The target is a DUF2200 domain-containing protein.

Target sequence: MNTTPKHDEQMAKLTFASVYPHYVTKIEKKGRTKDELHQVIEWLTGFDENKLQELINDKVTFKTFFEKATLNSNAHLIKGVICGYRIEDIQTPLTQQVRYLDKVVDELAKGKKMEKILRSE

Starting minibinder sequence: GPGLSKSDSDEIIEAAKNGENKVALFFMPVDSDNPAVIRIRELLRKPAEELTDAEVAEIERLAKKAQ

The two are predicted to dock like this:
């Protein structure tokens, strides 16, 4: 099952700020911290803390969020299933980038070691 | 086909209970042939103010069934 251009259009309209509190809740319920969450997001996107806070406060869409990002060169090492899709098989670019984010947040919530989440070659 | 992980299920249920249908859809697979997933997506297409308490409870039941 592959995503479609319509699925990218849906992702493009949703704001990062609308999902961010759910990510915080998800990882905090598992004993991880907001600082660790921000480390993971910043690794993936190239944002520093000030930029990340700005994008949250400005309620940017996921489209704008990933347009402003410098995606980590190792993002392609993020593999596996999230939300019913195998990430490496997703063909629509915005949806894949969003699912990279979902996957690394899920890994944080599941207790994966930070050095394993923050992929290096 | 793949169902929902417990984590995805929990996120969908929480968002639906909060009236955040677009966020709940964010955590849903788009093209699943799982009947429970299909039904949850149909319910979440409604505006949140049109979902009854019974429909939110149905979403919770179906999300757990789809795990």
């Amino acid at each position: 099952m592959n995503t479609t251009p319509k699925h990218d259009e849906q992702m493009a309209k949703l704001t990062f700020a609308s999902v961010y509190p759910h990510y915080v809740t998800k990882i905090e319920k598992k004993g991880r911290t907001k600082d660790e969450l921000h480390q993971v997001i910043e690794w993936l996107t190239g944002f520093d803390e000030n930029k990340l806070q700005e994008l949250i406060n400005d309620k940017v869409t996921f489209k704008t969020f990933f347009e402003k990002a410098t995606l980590n060169s190792n993002a392609h090492l993020i593999k596996g299933v999230i939300c019913g899709y195998r990430i490496e098989d997703i063909q629509t670019p915005l949806t894949q980038q969003v699912r990279y984010l979902d996957k690394v947040v899920d890994e944080l919530a599941k207790g994966k070691k930070m050095e394993k989440i923050l992929r290096s070659e | 086909g793949p169902g929902l992980s417990k984590s995805d299920s929990d996120e969908i249920i929480e968002a639906a209970k909060n009236g955040e249908n677009k966020v709940a859809l964010f955590f849903m697979p788009v093209d699943s042939d799982n009947p429970a997933v299909i039904r949850i997506r149909e319910l979440l297409r409604k505006p949140a103010e049109e979902l009854t308490d019974a429909e939110v409870a149905e979403i919770e039941r179906l999300a757990k069934k789809a795990q």

All the structures and changes in binding described here are computed predictions, not experimental observations.

We begin with F27→E, in the binder's second helix, which makes a far poorer predicted binder than the start. The phenylalanine ring lies against the target's H22 and Y23, and with glutamate the binder cannot be placed reliably. A charged carboxylate is probably a poor substitute for a ring among these aromatic neighbours, and we keep F27.

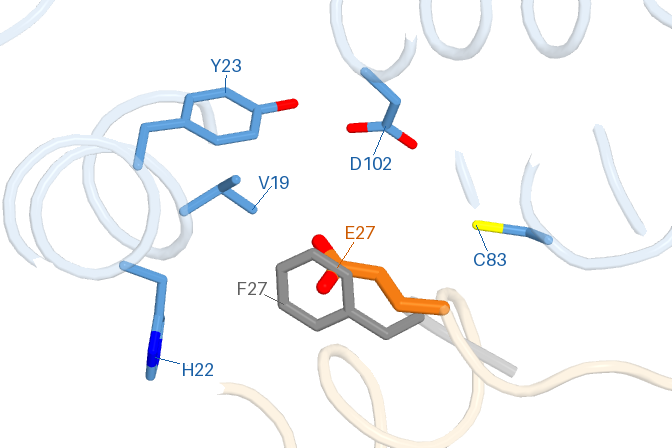
F27→E near the target's H22 and Y23, with the old side chain in gray, the new one in orange and target residues in blue. Throughout, dashed lines are the polar contacts of just the one model drawn; some don't hold up in repeat predictions, and the text doesn't count them.

The next step, F27→V, scores below the starting design. Valine is hydrophobic, yet it too leaves the binding arrangement uncertain. Its short, branched side chain presumably cannot cover the target's H22 and Y23 as the ring does.

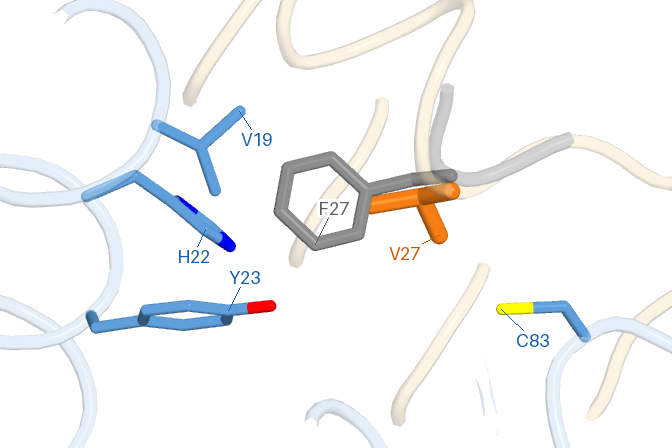
F27→V beside the target's V19, H22 and Y23.

Now we pair I13→A, in the first helix, with M28→N, in the loop after the second. The result scores far below the start. The binder's I13 has no lasting contact with the target, and its M28 only grazes the target's C83 and R99, so the contacts do not explain why no dependable complex emerges. Either residue might support the binder's own fold, but we cannot separate their effects.

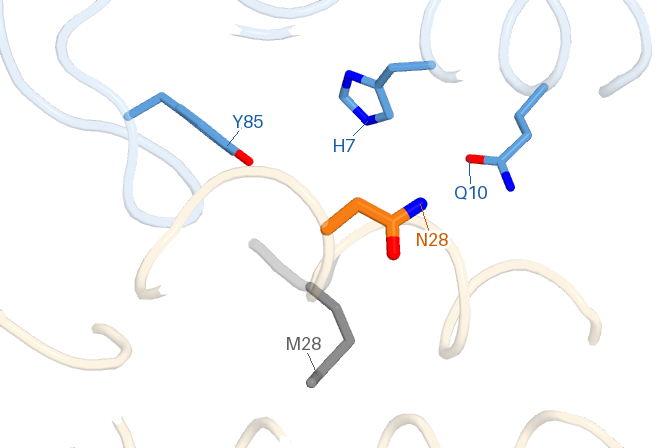
M28→N, overlaid on the earlier design's pose, with the target's H7, Q10 and Y85.

Back in the second helix, F27→A gives a much poorer predicted binder. A methyl group replaces the ring that meets the target's H22 and Y23, and the binder's placement becomes unclear. Since no charge is introduced, losing the ring appears to be costly in itself.

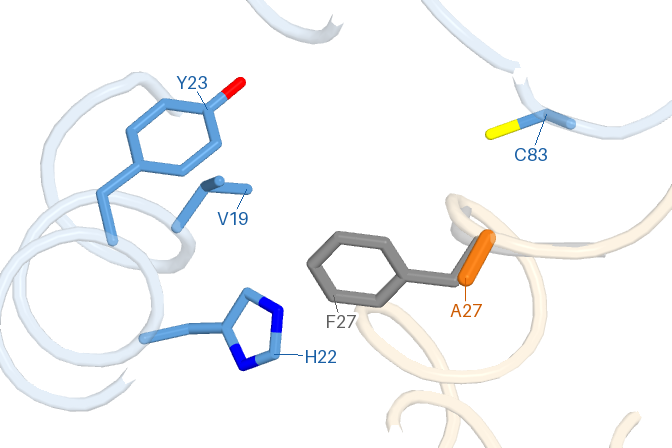
F27→A with the target's V19, H22 and Y23.

With D8→N, in the first helix, the design scores above the start. Aspartate rests against the target's C83 and hydrogen-bonds to its backbone, whereas asparagine hardly reaches it. The binder's E14 gains contact with the target's H22, while other contacts disappear, including the hydrogen bond from binder S7 to target D106. These exchanges do not clearly explain the gain, though removing a charge from an acidic helix may help. We carry N8 forward.

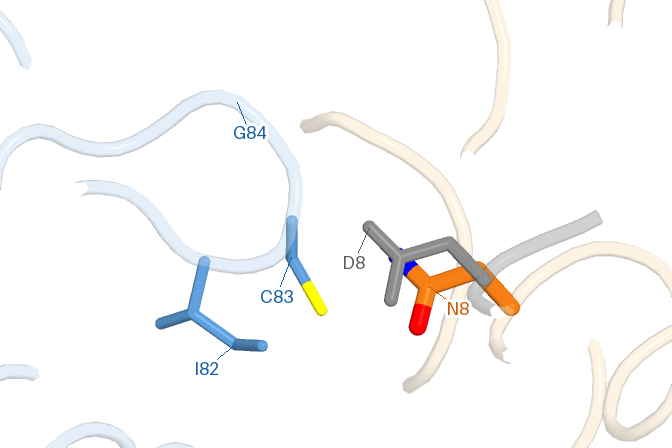
D8→N next to the target's I82, C83 and G84.

On that background, F27→Y scores far below the best design so far. Tyrosine adds just a hydroxyl, but its ring only skims the target's H22 and Y23, and the binder's S7 and E11 lose their hold on the target's K26. Together with the other substitutions here, this suggests a site that fits a plain aromatic ring and has little tolerance for a polar tip.

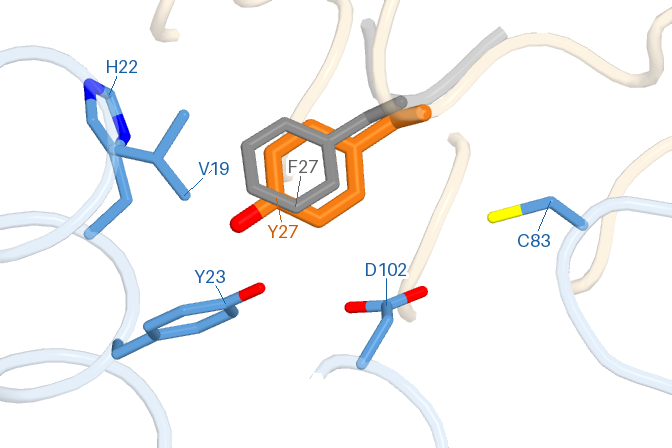
F27→Y among the target's V19, H22, Y23, C83 and D102.

In the loop after the second helix, V30→E yields a better predicted binder. Valine leans on the target's Y85. Glutamate keeps that contact, touches and hydrogen-bonds to the target's H7, and forms a salt bridge with its R99, while the backbone pairs with that of target C83. A longer side chain with a polar end seems to reach partners that valine cannot. Although the binder's S7 and E11 lose polar contacts with target K26, E30 joins N8 in the best design so far.

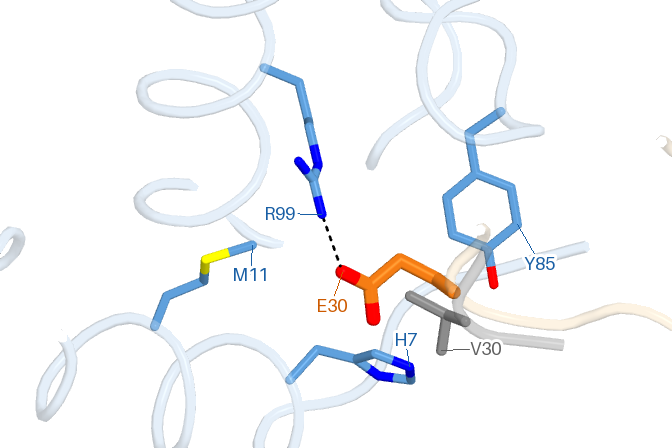
V30→E with the target's H7, M11, Y85 and R99.

The next step combines E11→I in the first helix with R45→D in the third, and it scores above the best design so far. Where glutamate lies against the target's K26, isoleucine spans both H22 and K26, plausibly offering a nonpolar surface to the histidine ring and the lysine's carbon chain. The binder's F27 also picks up the target's V19. Binder position 45 makes no consistent target contact before or after, but this step cannot apportion the credit. Both mutations stay.

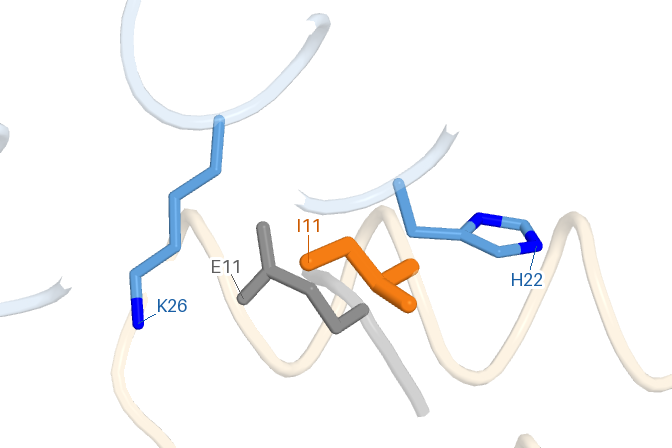
E11→I beside the target's H22 and K26.

Returning to the loop, P29→F makes a far poorer predicted binder. Proline sits against the target's C83, and with phenylalanine there is no trustworthy docked structure. Proline's restricted backbone may shape this loop, or the larger ring may simply lack room. We keep P29.

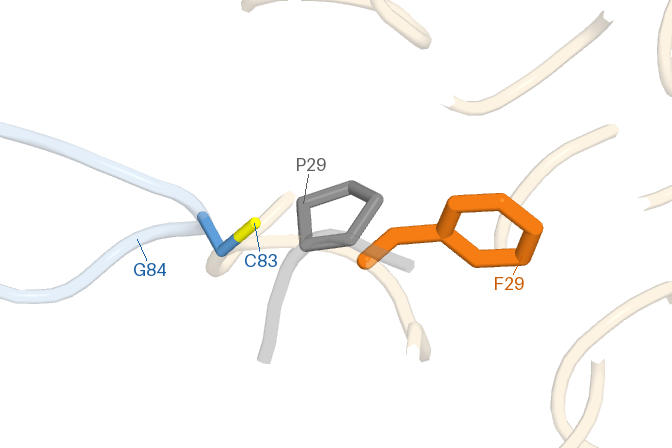
P29→F, superimposed on the earlier design's pose, near the target's C83 and G84.

Next comes I11→A, which scores below the best design so far. Alanine still meets the target's H22 but no longer reaches its K26. The hydrogen bond from binder N8 to that lysine goes too, as does the contact between binder F27 and target V19. Isoleucine's bulk therefore seems to help seat the neighbouring side chains.

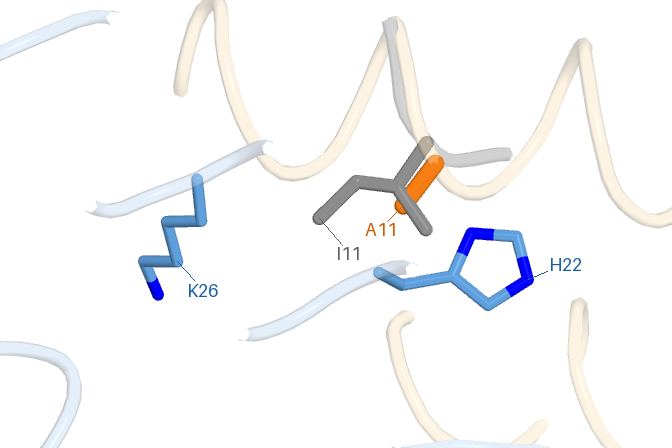
I11→A with the target's H22 and K26.

One turn along the helix, A15→Q produces a much poorer predicted binder. Alanine only brushes the target's H22, while glutamine presses against it. But the binder's E20 loses its hydrogen bond to that histidine, and binder V23 leaves target S18, even as binder F26 gains some neighbours. The larger side chain likely disturbs an arrangement that alanine leaves room for, so a new contact need not be a net gain.

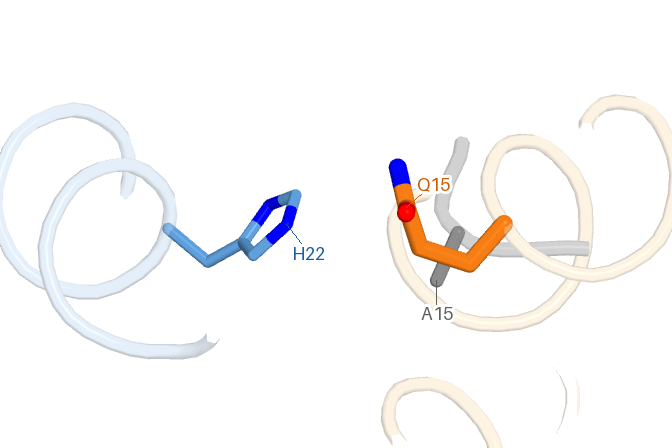
A15→Q next to the target's H22.

With I11→T, the design scores below the best design so far. Threonine is branched like isoleucine, but smaller and more polar, and it holds the target's H22 while losing K26. The salt bridge from binder D10 to target K29 also disappears. Branching alone is apparently not enough.

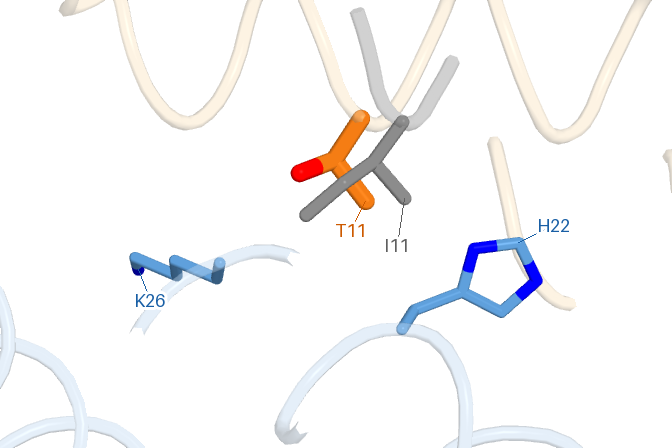
I11→T near the target's H22 and K26.

Changing two neighbours at once, D10→W and I11→Q, gives a far poorer predicted binder. Tryptophan gives up the salt bridge to the target's K29 and finds no stable partner, while glutamine makes only glancing contact with the target's H22 and K26. The binder's N8 also loses its hydrogen bond to that K26. A charge pair and nonpolar packing are lost together, and either could account for the drop.

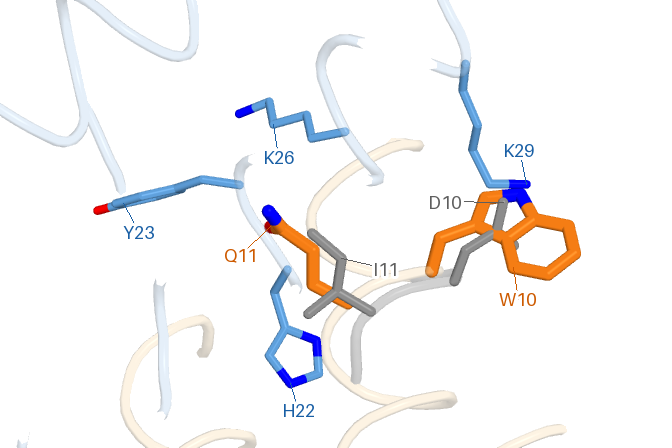
D10→W and I11→Q with the target's H22, Y23, K26 and K29.

Still in the first helix, E14→W scores far below the best design so far. Glutamate is only in light contact with the target's H22, and tryptophan leaves the complex poorly defined. That light contact explains little, though a bulky ring might crowd the area around the histidine.

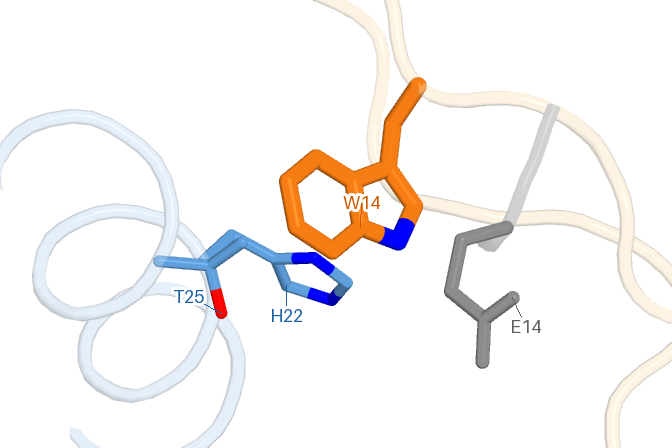
E14→W, overlaid on the earlier design's pose, beside the target's H22 and T25.

The mutation I11→R makes a much poorer predicted binder. Like isoleucine, arginine lies against the target's H22 and K26, but it brings a positive charge close to the target's K29. The binder's D10 loses its salt bridge there, and its S7 and N8 lose their contacts with target K26. Repulsion from these lysines is a likely cause, and I11 stays.

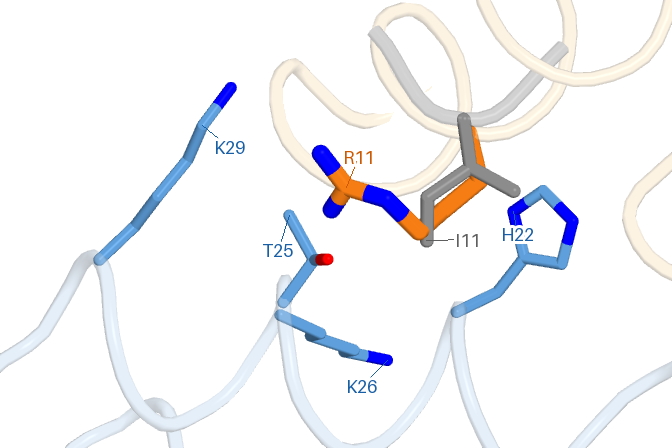
I11→R among the target's H22, T25, K26 and K29.

In the loop again, E30→Y scores above the best design so far. By this point glutamate rests on the target's M1 and Y85, without its earlier salt bridge. Tyrosine keeps those contacts and the backbone hydrogen bond with target C83, adds packing against the target's T3 and H7, and hydrogen-bonds to the backbone of its T4. A broad ring with a polar tip seems well suited to the target's N-terminal segment. We carry Y30 forward.

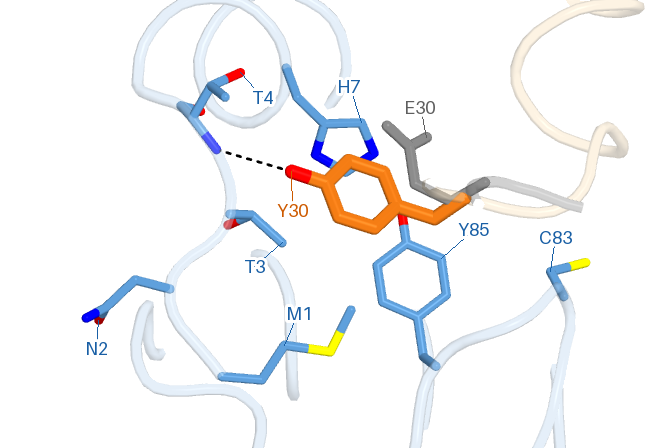
E30→Y with the target's M1, T3, T4, H7, C83 and Y85.

Now we pair F26→V, in the second helix, with M28→R in the following loop, and get a far poorer predicted binder. The binder's F26 nestles among the target's M11, L14, V19, Y23, V98, R99 and D102, whereas its M28 just grazes target C83. The double mutant has no reliable placement. Valine probably underfills that pocket, but arginine may also contribute, especially as the other variant that replaces M28 fares badly too.

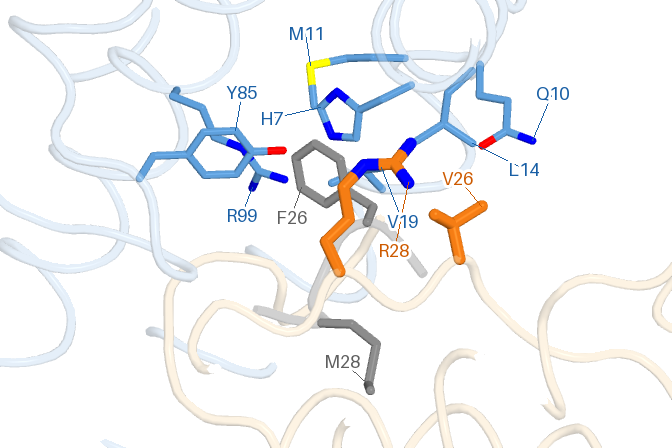
F26→V and M28→R, superimposed on the earlier design's pose, with target residues including M11, L14, V19 and R99.

The best design overall carries D8→N, E11→I, V30→Y and R45→D. It is a far better predicted binder than the start, and its interface is modelled with confidence.

Final sequence: GPGLSKSNSDIIIEAAKNGENKVALFFMPYDSDNPAVIRIRELLDKPAEELTDAEVAEIERLAKKAQ

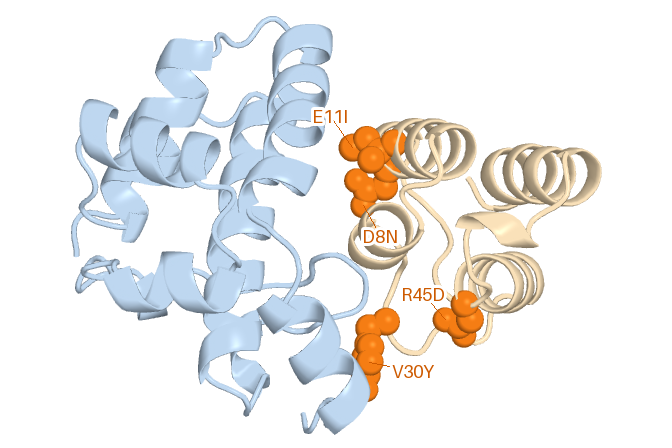
The final complex, with the target in pale blue, the binder in pale orange and side chains that differ from the start as orange spheres.

So what does this target want? The predictions favor phenylalanines at binder positions 26 and 27, the first in the largely hydrophobic pocket around the target's M11, L14 and V98, the second against its V19, H22 and Y23. The case is firmest at 27, where glutamate, valine, alanine and even tyrosine all score lower, while 26 is never changed alone. At binder position 30 they favor a long side chain that can hydrogen-bond, with tyrosine the best of those tried, reaching the target's N-terminus and Y85.

Along the binder's first helix, they favor neutral asparagine over aspartate at 8, and nonpolar isoleucine at 11 to span the target's H22 and K26. The best design also pairs binder D10 with target K29, and binder E20 with target H22. The predictions argue against small or positively charged side chains at binder position 11, added bulk at 14 and 15, and phenylalanine in place of the loop's proline at 29.